The target is a non-heme iron oxygenase ferredoxin subunit from Nitrososphaerota: MGKIFAGSASDFPEGSINQVTLDGRDIAIVNINGKYYAVDDTCTHAGASLAEGKIDGDNLVCGWHGAEFDCTTGKLAKFPAPIRDLTPYTIHEEDGNIYVEVL

The starting design is a 74-residue minibinder: QSPEPLIIRVKNEKVAKLFAEKYKDLYNLEIKKDEDGNWYVFVYDEKLYDEDGEYRRELDKELHKYLKKLEKEN

The predicted pose of the binder on its target:
């Protein structure tokens, strides 16, 4: 499966979480200290958009109910119940553009 | 069989207690603290789910709106 263009690097400034829809999937693009990460945008607790939440260290914090996911792996980082991990996606940065591998 | 609770992370213990007091006559609620000191309210009620087992968004939105008010004030 090939990579899909997500946008210009300038669309994803440091410290941002931005939702993109690629091949019918809502994906959160996260920039932490100049490194880009991609995970499912839909929180597995109650379906809120993670791009509407916040970043705390390497974690995405859901703005609705506070579940935290490690954006580098997609794994649930902090929540008092065992909700599903997010699917992580591989990011490629080429010539000032961001691409996502969608398996 | 009982549905899973709606779990809401809250700013601190004071907010958890105020939130639970507001809704005690509508829902069964528990206040829990995790090992890292984060506070949560667990809301147990079958009314929170539709017939497909999905959370009722309008109820969730009402709870979230009140939570935001409490957290601004406390």
């Amino acid at each position: 499966m090939g990579k899909i263009f997500a946008g210009s690097a300038s669309d994803f400034p440091e410290g941002s979480i931005n939702q993109v829809t690629l091949d019918g999937r809502d994906i959160a693009i996260v920039n932490i200290n100049g490194k880009y990460y991609a995970v499912d945008d839909t929180c597995t607790h109650a379906g809120a958009s993670l791009a509407e939440g916040k970043i705390d260290g390497d974690n995405l914090v859901c703005g609705w109910h506070g579940a935290e996911f490690d954006c580098t792996t997609g794994k649930l980082a902090k929540f008092p119940a065992p909700i599903r991990d997010l699917t992580p996606y591989t990011i490629h940065e080429e010539d000032g553009n961001i691409y996502v591998e969608v398996l | 069989q009982s549905p899973e609770p709606l779990i809401i992370r809250v700013k601190n213990e004071k907010v958890a207690k105020l939130f639970a007091e507001k809704y005690k006559d509508l829902y069964n609620l528990e206040i829990k603290k995790d090992e890292d000191g984060n506070w949560y309210v667990f809301v147990y009620d079958e009314k929170l789910y539709d017939e497909d087992g999905e959370y009722r968004r309008e109820l969730d939105k009402e709870l979230h709106k009140y939570l935001k008010k409490l957290e601004k004030e406390n």

The site is mostly loops, around target His45, Trp64, His65 and Lys78 through Pro80, plus a strand carrying Gly66 and Glu68. The binder meets it with a sheet, a helix and nearby loops. All structures and binding effects here are model predictions, and experiments might show something different.

Each candidate mutates the incumbent, the best design so far.

## Candidate 1: R9V

What if binder Arg9, on the first strand, becomes valine?

Prediction: R9V is disfavored by the calculation. Arg9 pairs backbones with target His65, hydrogen-bonds to the Gly66 backbone and salt-bridges Glu68. With valine, the binder cannot be placed reliably, suggesting that a short, branched, uncharged side chain suits this spot poorly.

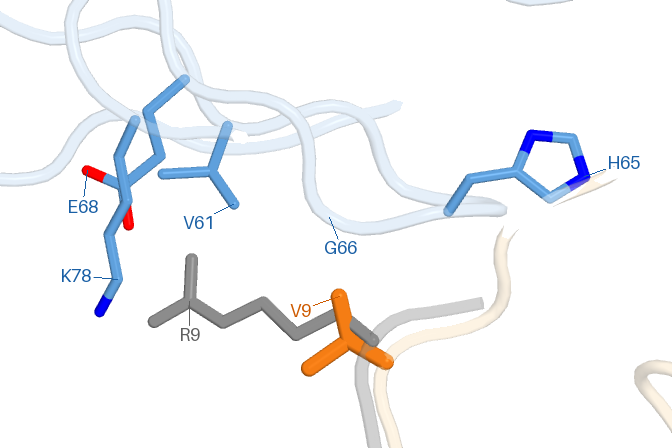
R9V near target His65, Gly66 and Glu68, with the old side chain gray, the new one orange and target residues blue. The close-ups each come from a single predicted structure, whose polar contacts are dashed; the text goes by what most predictions agree on, which may be fewer bonds.

## Candidate 2: E58D

Does shortening Glu58 in the binder's second helix matter?

Prediction: E58D is predicted to strengthen binding and joins the incumbent. Neither side chain steadily touches the target, and binder Arg57 loses its hydrogen bond to target Gly47, so the contacts don't explain the gain.

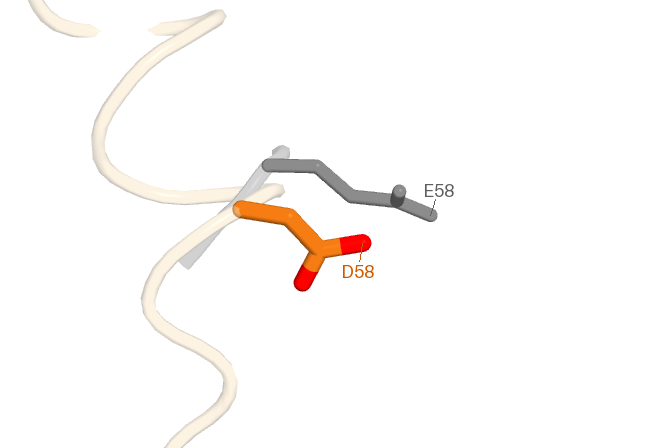
E58D, with no target residue close enough to draw.

## Candidate 3: R9K/N28K

How do lysines fare at binder positions 9 and 28?

Prediction: The calculation disfavors R9K/N28K. Lys9 keeps the backbone pairing with target His65 and the Glu68 salt bridge, but loses the hydrogen bond to Gly66. Position 28 has no steady contact either way, and neither mutation can be blamed alone.

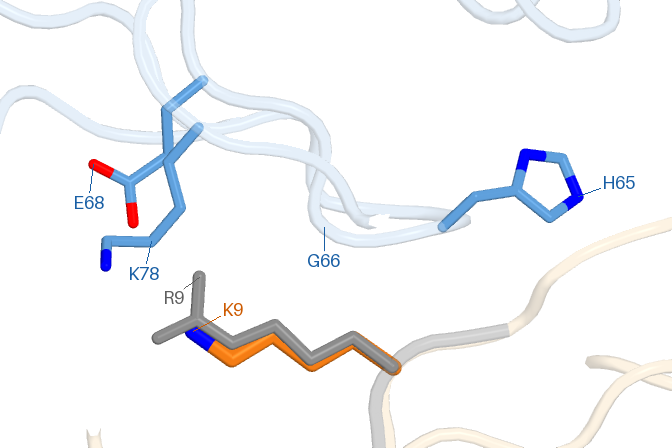
R9K beside target His65, Gly66 and Glu68.

## Candidate 4: I7A/D36T/F42Y/R57I

What happens when the binder's sheet, loop and helix change together?

Prediction: I7A/D36T/F42Y/R57I is strongly disfavored. In the incumbent, Ile7 rests against target His45, Phe79 and Pro80, Phe42 meets Pro80, and Asp36 pairs with target Lys78; Arg57 makes only glancing contact. No dependable complex emerges, perhaps because nonpolar packing and a charge pair are disturbed at once.

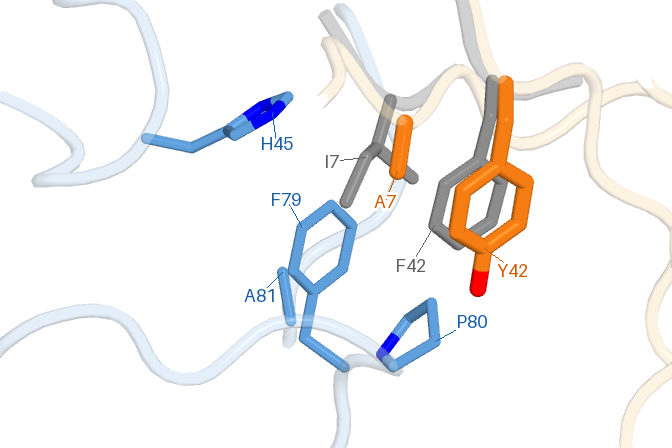
I7A and F42Y near target His45, Phe79 and Pro80.

## Candidate 5: L6F

What does an aromatic ring do at binder position 6?

Prediction: L6F is predicted to weaken binding greatly. Leu6, on the first strand, sits against target His45 and His65. Phenylalanine leaves the binding mode uncertain, possibly because its rigid ring fits poorly beside those histidines.

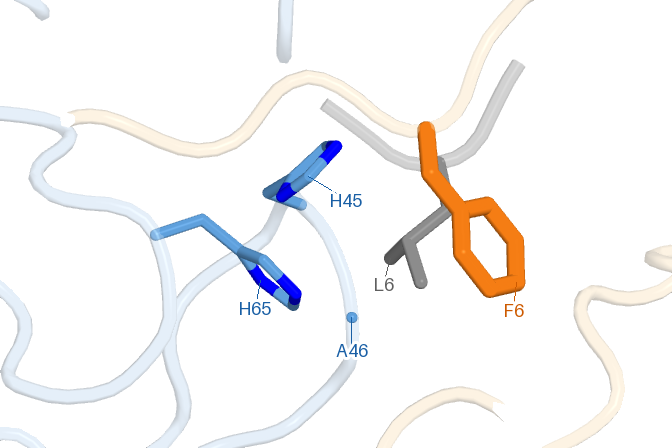
L6F beside target His45, Ala46 and His65.

## Candidate 6: Y40M/H64V

How does the binder respond when Tyr40 and His64 become aliphatic?

Prediction: The calculation heavily disfavors Y40M/H64V. Tyr40 lies against target Phe79 and Pro80, and binder His64 against target Trp64. The variant has no trustworthy placement. These target rings may prefer flat partners, though the mutations' effects aren't separable.

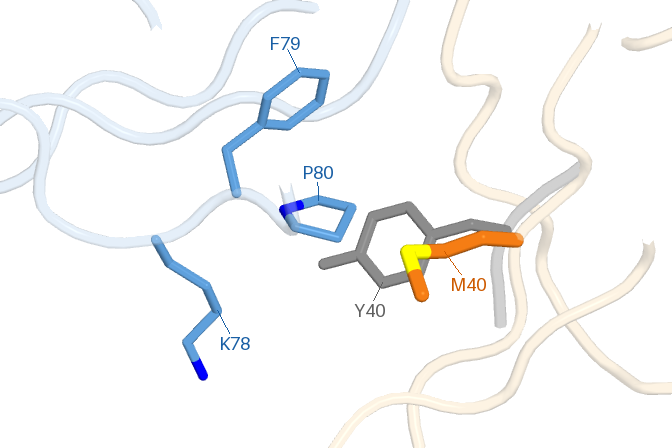
Y40M, laid onto the earlier design's pose, near target Lys78, Phe79 and Pro80.

## Candidate 7: K68N

What about asparagine for Lys68, late in the binder's second helix?

Prediction: Modelled binding weakens sharply with K68N. Lys68 only grazes target Gly63, yet the variant cannot be positioned with confidence. So faint a contact doesn't explain the loss.

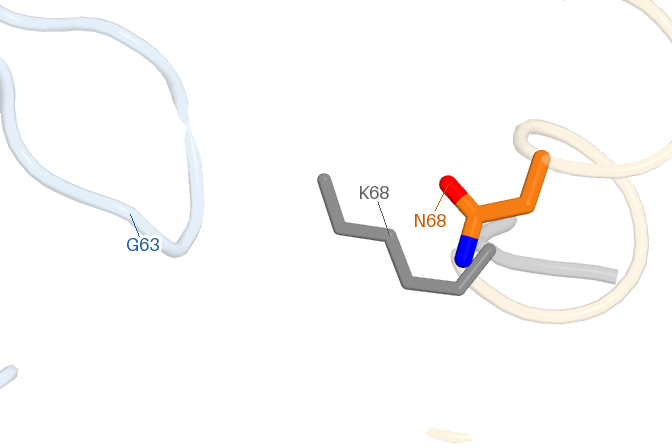
K68N near target Gly63.

## Candidate 8: D60H

Can histidine stand in for binder Asp60?

Prediction: D60H is strongly disfavored by the calculation. From the second helix, Asp60 nestles against target Trp64 and His65 and hydrogen-bonds to the latter. Histidine yields no reliable complex, hinting that a compact hydrogen-bond acceptor fits better than a ring.

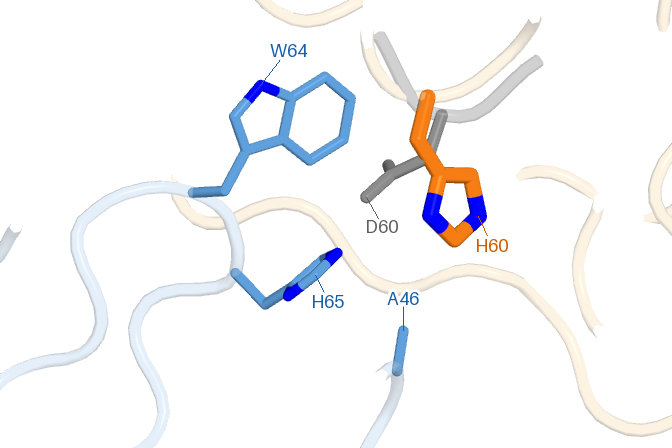
D60H beside target Ala46, Trp64 and His65.

## Candidate 9: L6N/D34Q/N38E/R57V

What follows from mutating the binder's strands along with Arg57?

Prediction: L6N/D34Q/N38E/R57V is expected to weaken binding severely. Leu6 contacts target His45 and His65, while Asp34, Asn38 and Arg57 merely brush the site. The variant's placement is unresolved. Losing leucine's nonpolar surface may contribute, but that change isn't isolated.

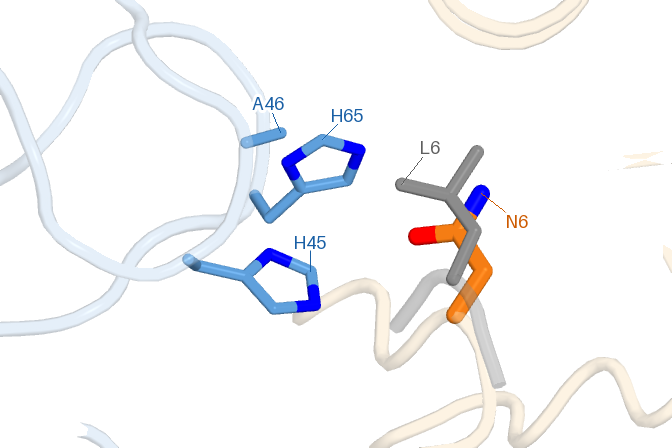
L6N near target His45, Ala46 and His65.

## Candidate 10: D36F/K68A

What if binder Asp36 and Lys68 turn nonpolar?

Prediction: The calculation disfavors D36F/K68A. Phenylalanine cannot reproduce Asp36's salt bridge with target Lys78, while Lys68 only skims target Gly63. No convincing complex results, and either mutation could be responsible.

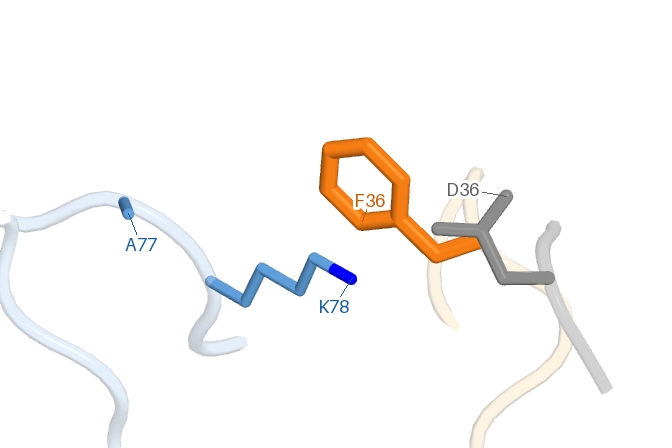
D36F beside target Ala77 and Lys78.

## Candidate 11: Y40W/F42W/Y55P/K65E

How do tryptophans on the binder's third strand fare alongside a loop proline and a charge reversal?

Prediction: Y40W/F42W/Y55P/K65E is favored, and all four mutations carry forward. Trp40 keeps target Phe79 and Pro80 and also reaches Gly66. Trp42 still meets target Pro80, Pro55 still meets target Ala46, and binder position 65 remains without steady contact. Binder Leu6 and Ile7 stop packing against target His45. Broader aromatic coverage may outweigh that loss, though the credit belongs to the set.

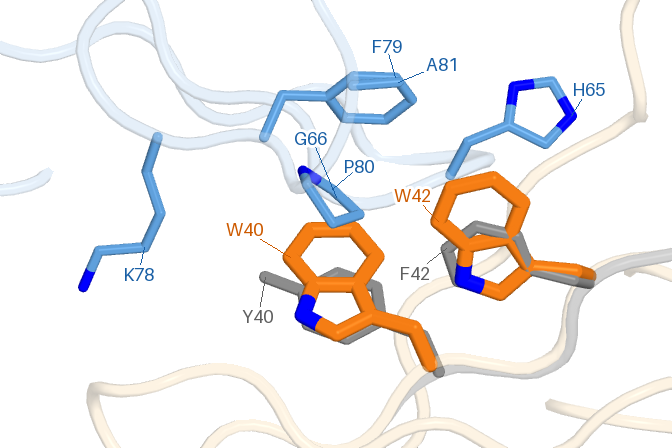
Y40W and F42W near target Gly66, Phe79 and Pro80.

## Candidate 12: K61T/H64N

What do smaller polar residues do on the binder's second helix?

Prediction: K61T/H64N is predicted to weaken binding. Thr61 keeps Lys61's contact with target Trp64, but Asn64 only grazes the ring that binder His64 leans on. Target His65 gains packing from binder Ile8 and loses it from Leu6 and Asp60. Thinner coverage of Trp64 is a plausible cause.

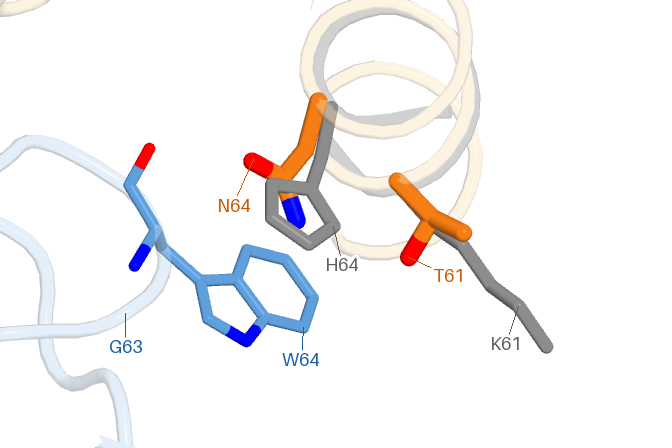
K61T and H64N beside target Gly63 and Trp64.

## Candidate 13: N38D/R57Y

What comes of an acid at binder position 38 and a ring at 57?

Prediction: The calculation favors N38D/R57Y, making it the incumbent. Both positions previously just skim the target. Now Asp38 salt-bridges target Lys78, and Tyr57 rests on target Trp64. Binder Asp34 also pairs with Lys78, and Arg9 packs against it without their earlier like-charge encounter. Better charge balance and aromatic packing may both help.

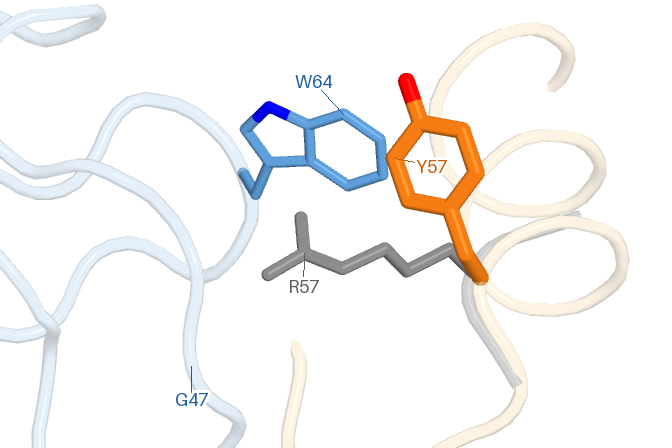
R57Y near target Gly47 and Trp64.

## Candidate 14: E4K/D45G

Does replacing two acids in the binder's loops make a difference?

Prediction: E4K/D45G strengthens predicted binding and is kept. Neither position steadily contacts the target, before or after. Binder Asp36 gains packing against target Lys78 as Arg9 loses it, and Leu6 loosens from target His65. These shifts offer no clear explanation.

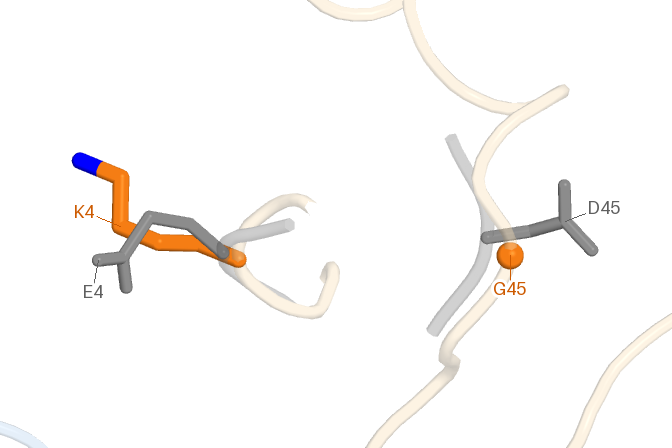
E4K and D45G, with no target residue near enough to show.

## Candidate 15: L6T/R9Y/D36F/Y57L

What if binder Arg9 and Asp36 become aromatic while Leu6 and Tyr57 shrink?

Prediction: L6T/R9Y/D36F/Y57L is heavily disfavored. It removes charges that pair with target Glu68 and Lys78 and a ring lying on target Trp64; binder Leu6 is by now only lightly engaged. The complex becomes uncertain, plausibly through the combined losses.

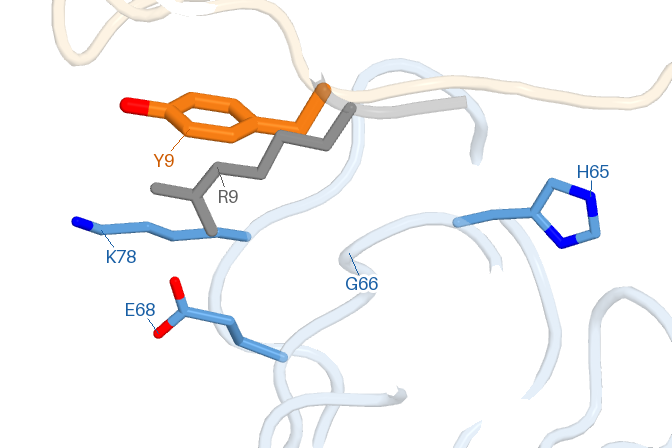
R9Y beside target His65, Gly66 and Glu68.

## Candidate 16: R9K

How does lysine at binder position 9 fare alone?

Prediction: R9K leaves predicted binding about the same, and the incumbent keeps arginine. Lys9 retains backbone pairing with target His65 and packing against Gly66, but drops the Gly66 hydrogen bond and Glu68 salt bridge. Those bonds appear dispensable in this background.

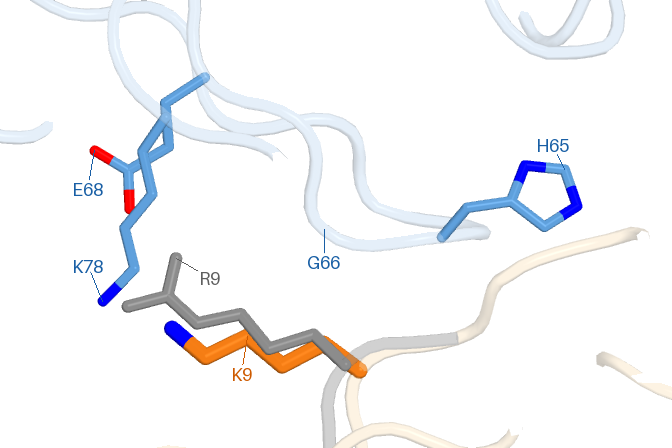
R9K near target His65, Gly66 and Glu68.

## Candidate 17: D60Y

What does tyrosine do in place of binder Asp60?

Prediction: D60Y is predicted to weaken binding greatly. Tyr60 touches target Ala46, giving up the Trp64 contact and His65 hydrogen bond. Among other shifts, binder Pro55 loses target Ala46 and Trp40 loses target Gly66. As with histidine, a ring seems unable to fill aspartate's role.

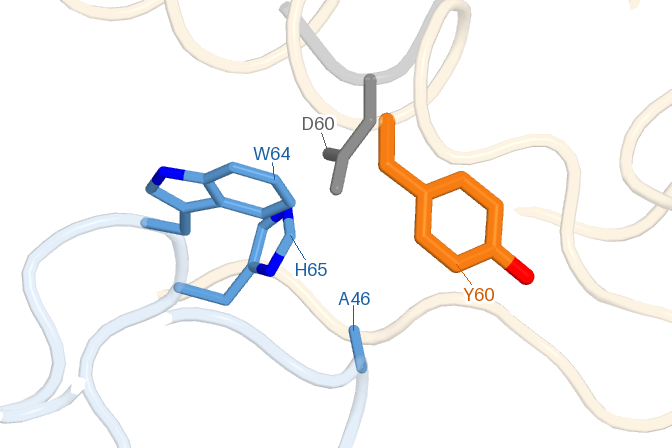
D60Y beside target Ala46, Trp64 and His65.

## The resulting design

Candidate 14 is the best overall, strongly favored over the start and with a confidently predicted interface. It carries E4K/N38D/Y40W/F42W/D45G/Y55P/R57Y/E58D/K65E.

Its sequence is: QSPKPLIIRVKNEKVAKLFAEKYKDLYNLEIKKDEDGDWWVWVYGEKLYDEDGEPRYDLDKELHEYLKKLEKEN

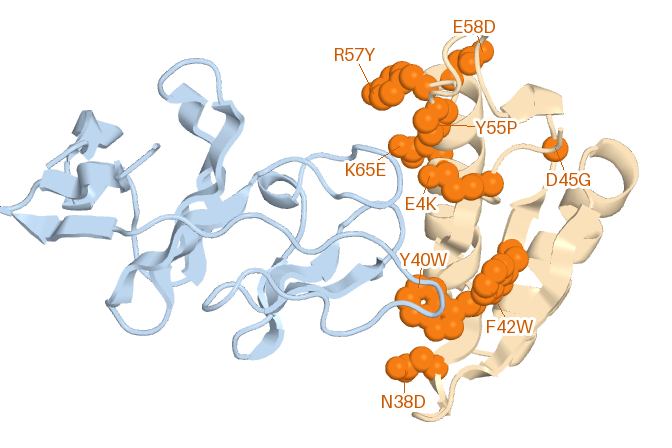
The final complex, with the target pale blue, the binder pale orange and side chains that differ from the start as orange spheres.

## What this target wants

The predictions favor a binder strand that hydrogen-bonds through Ile7 to target His45 and through position 9 to target His65. A long, positive side chain suits position 9, with arginine and lysine comparable in the final design.

They also favor covering the target's rings: binder Ile7 and Trp40 on Phe79 and Pro80, Trp42 on Pro80, and binder Tyr57, Lys61 and His64 around target Trp64. Binder aspartates at 34, 36 and 38 complement target Lys78, and the compact Asp60 hydrogen-bonds to target His65. Several of these preferences rest on grouped mutations.

The calculations argue against rings at binder position 60, phenylalanine at 6, valine at 9 and asparagine at 68. That last result, like the gain from E58D, suggests that positions with little or no target contact deserve attention too.